Engineer: The target is a bacterial cyclophilin-like fold protein, possibly just one domain of it: MKIKITAGGRTLTATLEDNPTSRALMEKLPLTLPMMDLYGREMCYHFAEPLPTGMLTSKGYAVGDLAYWPPRHSLVILYRQNGEHFERQHMGHIDSGVGLFEGIGDTEVLFETAE

The starting binder is a nanobody, numbered sequentially along its chain: QVQLVESGGGVVQAGGSLRLSCAASGSSFEIEQTAWYRQAPGNVRRLVAAIDSDSDFPNYEDSVRGRFTISRDNAENTVSLQMNSLKPEDTAIYYCNVVTFGPGGYDFDRSWGQGTQVTVSS

Folding the sequences together gives this model.
Amino acid sequence: MKIKITAGGRTLTATLEDNPTSRALMEKLPLTLPMMDLYGREMCYHFAEPLPTGMLTSKGYAVGDLAYWPPRHSLVILYRQNGEHFERQHMGHIDSGVGLFEGIGDTEVLFETAE
Amino acid sequence: QVQLVESGGGVVQAGGSLRLSCAASGSSFEIEQTAWYRQAPGNVRRLVAAIDSDSDFPNYEDSVRGRFTISRDNAENTVSLQMNSLKPEDTAIYYCNVVTFGPGGYDFDRSWGQGTQVTVSS
Repeated sequence: MKIKITAGGRTLTATLEDNPTSRALMEKLPLTLPMMDLYGREMCYHFAEPLPTGMLTSKGYAVGDLAYWPPRHSLVILYRQNGEHFERQHMGHIDSGVGLFEGIGDTEVLFETAE
Repeated sequence: QVQLVESGGGVVQAGGSLRLSCAASGSSFEIEQTAWYRQAPGNVRRLVAAIDSDSDFPNYEDSVRGRFTISRDNAENTVSLQMNSLKPEDTAIYYCNVVTFGPGGYDFDRSWGQGTQVTVSS
């Protein structure tokens, strides 16, 4: 599954894995989300209601990963590595260009289906 | 709702050190993140260092890594930035920042201090 992610006037593509969380996100698109720039590491949005999850992982993440953190219903874009391992639903990966989020600050992020 | 008071700025020679401090006060909040940002003349405000209330994984801007250390005191609701080996390019207004949430756990808000000037002369 492919999506487009637009922030700061630039559009990136991401590839989502087929799992309950990614499918739930796809059903909500298009979304414009007010995402917070947190920890110098991630863009984060907290859904009011939880998304369904499949298999959670505590393995290390890669820069560019999209994930869902269940405790606060959080969609996260992991744009920088800090060495943390945390339990999350891995959703997919931004194909290239995730570095645009470094220094971007709190901003609206548009998520759309691709094709 | 959250008030932030910064201190510790000033003028220092290149190679010197400063310690910034920020005290958070107010009612009905929990802290998710504490951070320091800076704004040099003619530039946008940029993250310097951030730390999560629930983890030991601070993040630093690449240019300050190894020179600056963020720390927090949960009992006093304070965050500090130890700045060593200061360079002229560190000259900026430094802002304390917190991200808080209310008792429901999903209403997140970002609050800023008024800023403290750091000037590093060569």

Where does it sit?

Analyst: Across target strands bearing Met36, Leu38, His46 and Trp69, and loops bearing Tyr39, Arg72, Arg80 and Glu84. The binder's CDR1 and CDR2 gather around Tyr39, CDR3 reaches Met36 and Arg72, and the framework meets Arg80. All structures and binding outcomes here come from computed models, not measurements.

Engineer: After D54E in the binder's CDR2, does it attach better?

Analyst: No, it is predicted to attach about as before. Neither aspartate nor the longer glutamate holds a steady target contact, so the starting design stays.

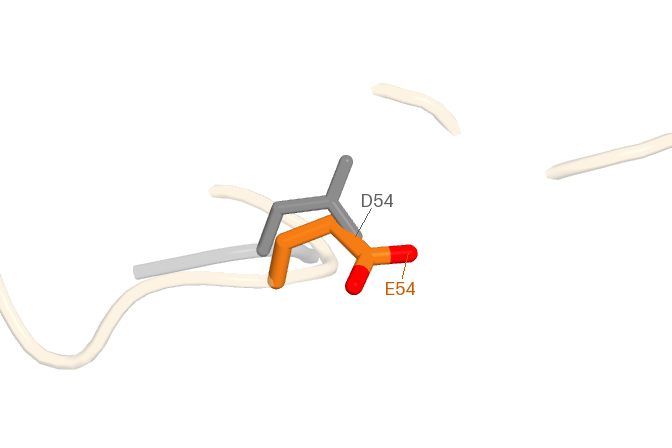
D54E, with no target residue near enough to draw; close-ups show old side chains in gray, new ones in orange and target residues in blue. Dashes in these pictures mark polar contacts in a single prediction; the description keeps to bonds found in a majority of the models.

Engineer: With Q33W+S55K+F57N+V99M, spanning all three CDRs, is the complex more or less stable?

Analyst: Far less stable in the prediction, with no reliable placement of the binder. Originally, Gln33 lies against target Leu38 and Tyr39, Ser55 grazes Glu84, Phe57 covers Asn82 through Glu84, and Val99 meets Met36 and Leu38. Crowding or lost packing could be responsible, but no single replacement can be blamed.

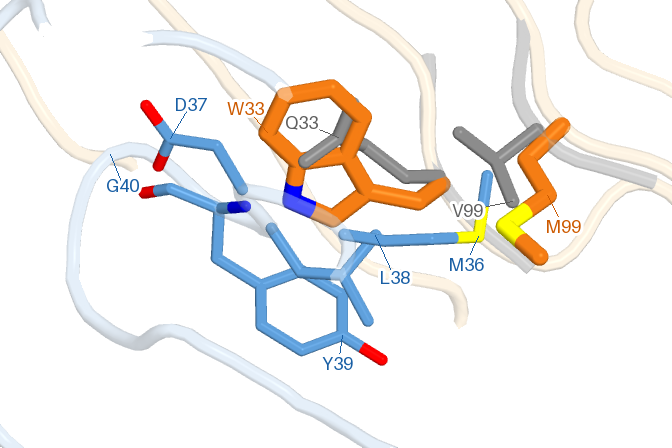
Q33W and V99M, overlaid on the earlier pose, beside target Met36 through Gly40.

Engineer: How is binding affected by F101W in CDR3?

Analyst: It isn't, really, in the model. Both rings rest against target Arg72, and the larger one brings no evident benefit. Phenylalanine stays.

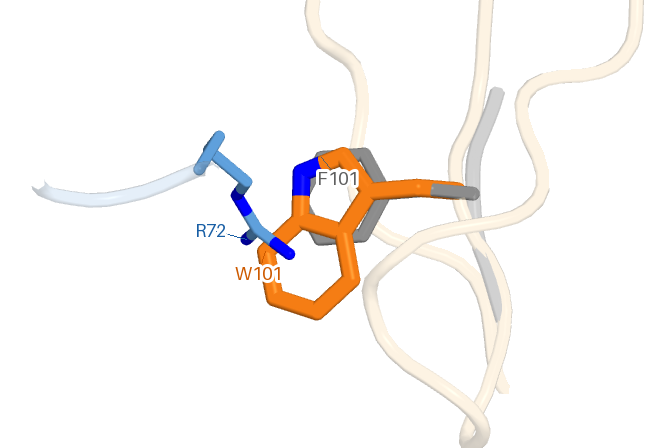
F101W beside target Arg72.

Engineer: Does E32V in CDR1 leave binding intact?

Analyst: Yes, predicted binding is essentially untouched. Valine keeps contact with target Tyr39 but loses glutamate's hydrogen bond to it, suggesting that bond is dispensable. The replacement is not kept.

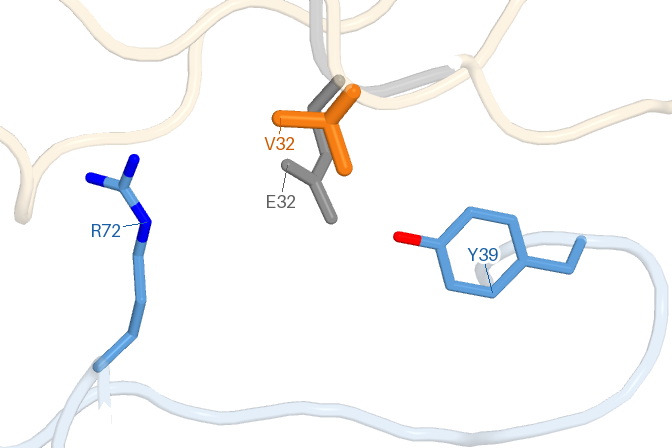
E32V near target Tyr39 and Arg72.

Engineer: True or false: N59L+V99I+G105V+D109I, in CDR2 and CDR3, would outperform the best design so far.

Analyst: False, it is predicted to do far worse, and no dependable pose emerges. Leucine cannot reproduce a side-chain hydrogen bond from Asn59 to the target's Tyr39 backbone. Valine might strain the loop where Gly105's backbone bonds to Arg72. Val99 and, faintly, Asp109 both touch Met36 beforehand. The trial cannot separate these effects.

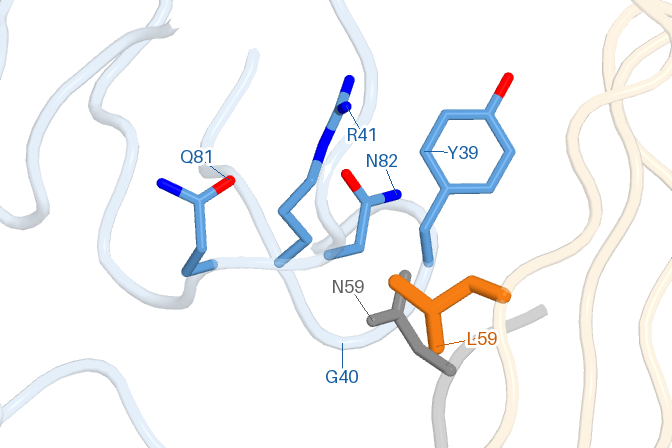
N59L near target Tyr39, Gly40, Arg41 and Asn82.

Engineer: After F108A in CDR3, does the binder attach better?

Analyst: Yes, it is predicted to attach better, and this becomes the best design so far. Phenylalanine presses against target Met36, His46 and Arg72, whereas alanine only brushes the first two. Binder Phe101 now reaches His46, and Asn59 bonds to the Gly40 backbone, though Tyr60 loses its bond to Arg80. Removing bulk may let neighboring residues settle more comfortably.

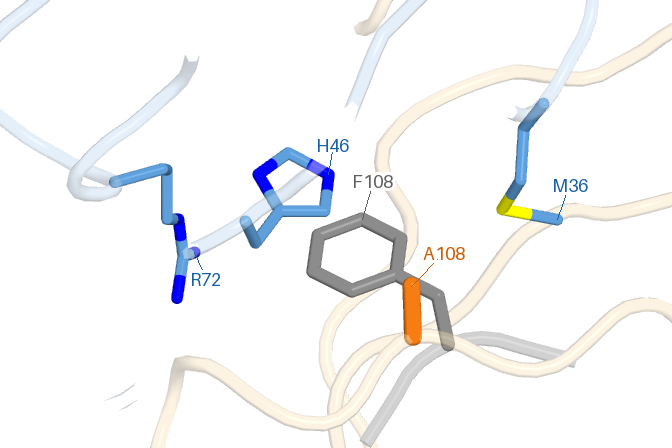
F108A beside target Met36, His46 and Arg72.

Engineer: With E32I added in CDR1, is the complex more or less stable?

Analyst: About equally stable, as modelled. Isoleucine gives up the hydrogen bond to target Tyr39 and only skims Leu38 and Tyr39. As with valine, the position seems tolerant. The best design so far is unchanged.

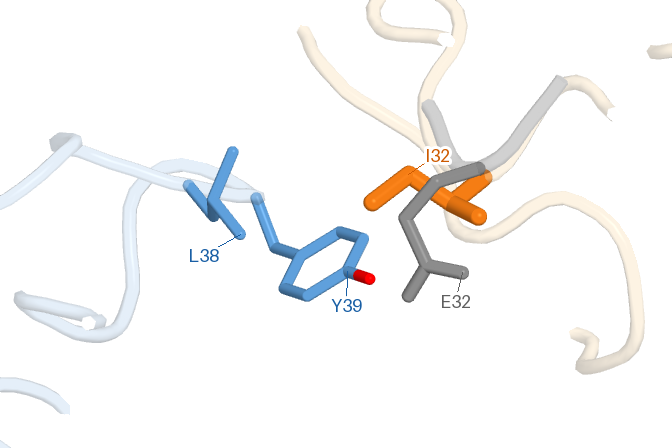
E32I beside target Leu38 and Tyr39.

Engineer: How is binding affected by F57E in CDR2?

Analyst: Very negatively in the prediction, with no trustworthy pose. The phenyl ring lies over target Asn82, Gly83 and Glu84. Glutamate probably both sacrifices that flat packing surface and brings a repelling charge near Glu84. Phe57 stays.

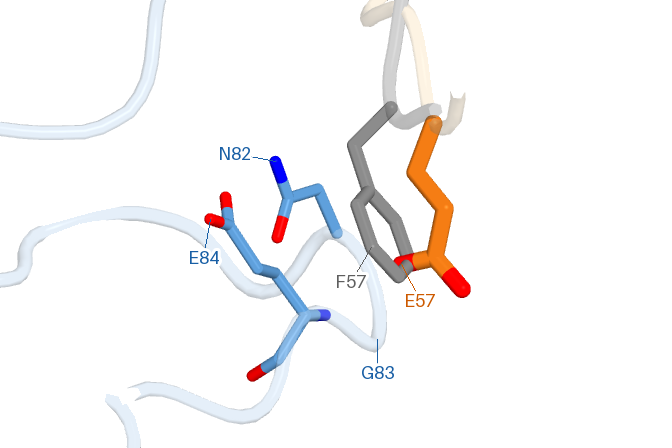
F57E beside target Asn82, Gly83 and Glu84.

Engineer: Does F101H in CDR3 leave binding intact?

Analyst: No, it impairs predicted binding and is dropped. Histidine touches and hydrogen-bonds to target Arg72 but loses phenylalanine's contact with His46. Binder Glu32 shifts from Tyr39 to His46 and Arg72, while Glu30 loses its salt bridge to Arg72. Since tryptophan was tolerated earlier, a larger, less polar ring seems to suit this spot.

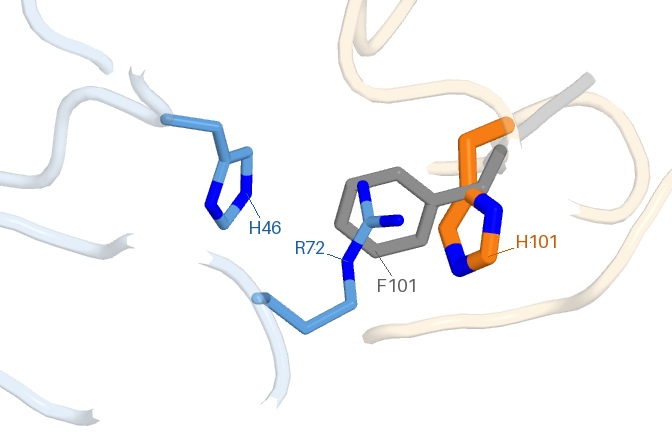
F101H beside target His46 and Arg72.

Engineer: True or false: Y106F in CDR3 would outperform the best design so far.

Analyst: False, the two are predicted to tie. Either ring lies against target Arg72 and His73, so the hydroxyl appears to add little here. Tyrosine stays.

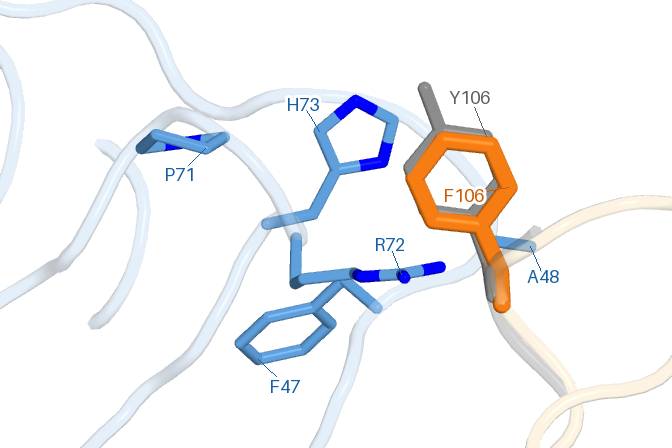
Y106F near target Ala48, Pro71, Arg72 and His73.

Engineer: After E32I+Q33E+D54E+S55T, in CDR1 and CDR2, does the binder attach better?

Analyst: Yes, it is predicted to attach better, and all four are carried forward. Ile32 trades the Tyr39 hydrogen bond for light contacts with target Leu38, Tyr39, His46 and Arg72. Glu33 preserves glutamine's contacts, including the bond to the Tyr39 backbone. Positions 54 and 55 previously held no steady contact; now Glu54 forms a salt bridge with Arg72 and Thr55 grazes Glu84. That bridge could help, but D54E and E32I each tied alone in earlier designs, so the credit belongs to the combination.

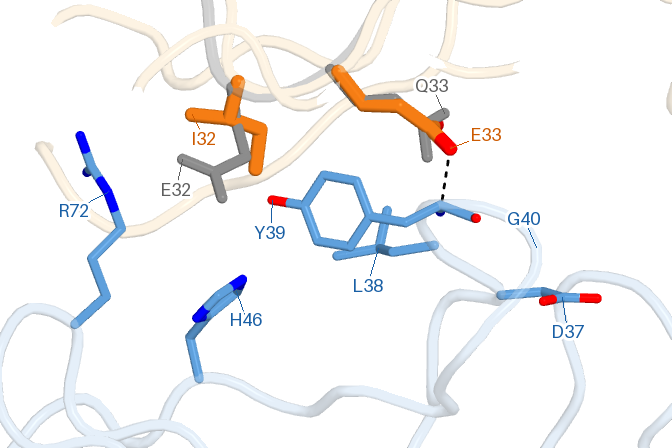
Q33E and E32I near target Leu38, Tyr39, His46 and Arg72.

Engineer: With D52K in CDR2, is the complex more or less stable?

Analyst: More stable, by prediction, making this the best design so far. Aspartate touches target Tyr39 but sits near the equally negative Glu84. Lysine keeps the Tyr39 contact, reaches Trp69 and forms a salt bridge with Glu84. Turning repulsion into attraction likely outweighs its closeness to the positive Arg41.

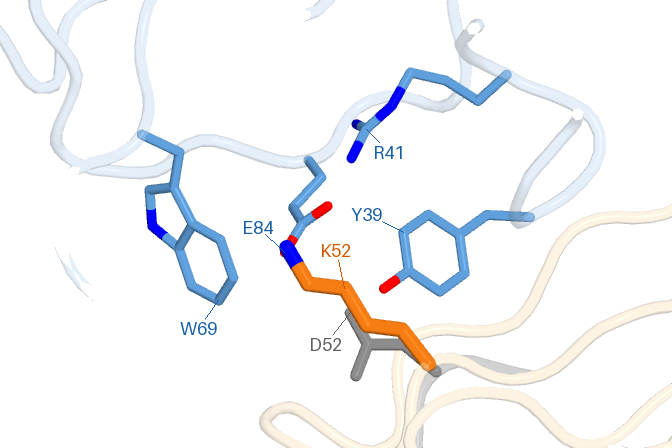
D52K among target Tyr39, Arg41, Trp69 and Glu84.

Engineer: How is binding affected by D109E in CDR3?

Analyst: Hardly at all in the model. Both acids only graze target Met36, and the extra length finds no new partner. Aspartate stays.

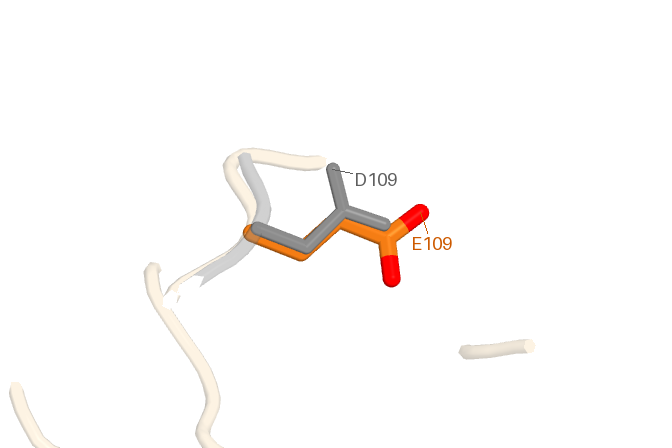
D109E, with no target residue near enough to draw.

Engineer: Does I32T+E33N+T55V+Y106F, across the three CDRs, leave binding intact?

Analyst: No, predicted binding is badly impaired, and the set is dropped. By now Ile32 rests on target Arg72, Thr55 hydrogen-bonds to Glu84, and Tyr106 reaches His46. Thr32, Val55 and Phe106 lose those contacts, while Asn33 keeps glutamate's. Valine has no hydroxyl to offer Glu84, which may matter, but the losses cannot be weighed separately.

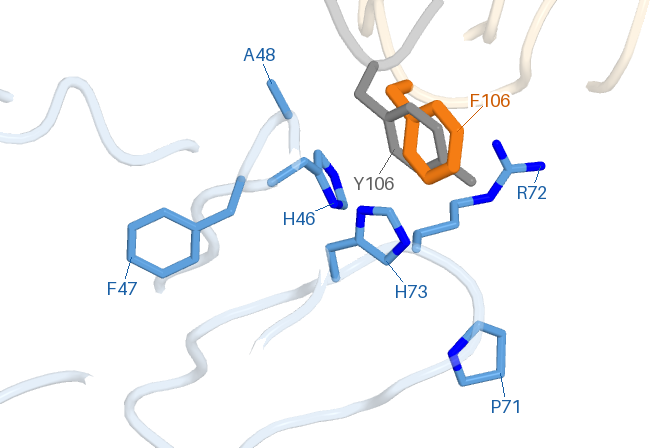
Y106F near target His46, Ala48, Arg72 and His73.

Engineer: True or false: S53V in CDR2 would outperform the best design so far.

Analyst: True, it is predicted to outperform it and is kept. Neither serine nor valine holds a steady target contact, so the contacts don't explain the gain. Valine might steady the loop between binder Lys52 and Glu54, but that is conjecture.

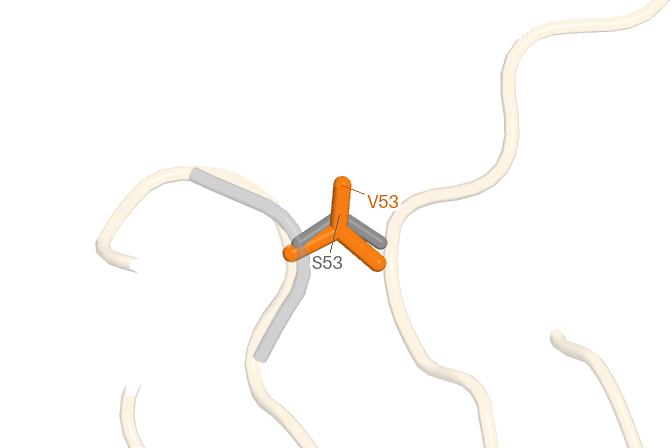
S53V, with no target residue near enough to draw.

Engineer: After K52W in CDR2, does the binder attach better?

Analyst: No, it is predicted to attach less well. Tryptophan retains contact with target Tyr39, Trp69 and Glu84, adds packing against Arg41 and Phe86, and hydrogen-bonds to Tyr39. It loses lysine's salt bridge with Glu84, however. With lysine ahead of both aspartate and tryptophan, complementary charge seems to matter more here than bulk.

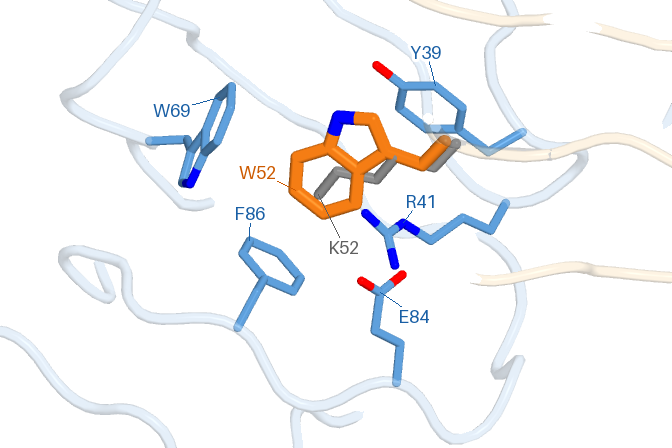
K52W among target Tyr39, Arg41, Trp69, Glu84 and Phe86.

Engineer: Which design comes out best overall?

Analyst: The one carrying E32I+Q33E+D52K+S53V+D54E+S55T+F108A. It is predicted to bind far better than the start, with a confidently modelled interface: QVQLVESGGGVVQAGGSLRLSCAASGSSFEIIETAWYRQAPGNVRRLVAAIKVETDFPNYEDSVRGRFTISRDNAENTVSLQMNSLKPEDTAIYYCNVVTFGPGGYDADRSWGQGTQVTVSS

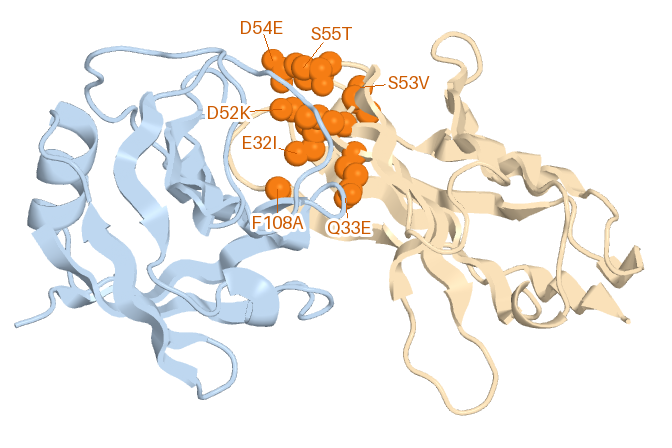
The final complex, with the target in pale blue, the binder in pale orange and side chains differing from the start as orange spheres.

Engineer: What does this target want from a binder?

Analyst: The predictions favor a positive side chain at binder position 52, facing target Glu84, and aromatic rings at 57, over Asn82 through Glu84, and at 101, against His46 and Arg72. They also favor a small residue at 108 and, for unclear reasons, valine at 53.

The best model has further contacts whose individual worth is unsettled. Binder Glu33 and Asn59 hydrogen-bond to the target backbone around Tyr39, and Thr55 to Glu84. Glu30 and Glu54 pair with Arg72, Asp62 with Arg80, and Arg110 with Asp106. Val99 supplies nonpolar contact with Met36 and Leu38, and Tyr106 lies against Ala48 and His73.

The predictions argue against an acid at 52 or 57, tryptophan in place of Lys52, histidine at 101 and phenylalanine at 108. They also caution against chasing extra contacts for their own sake: tryptophan at 52 touches more of the target and fares worse, while alanine at 108 touches less and fares better.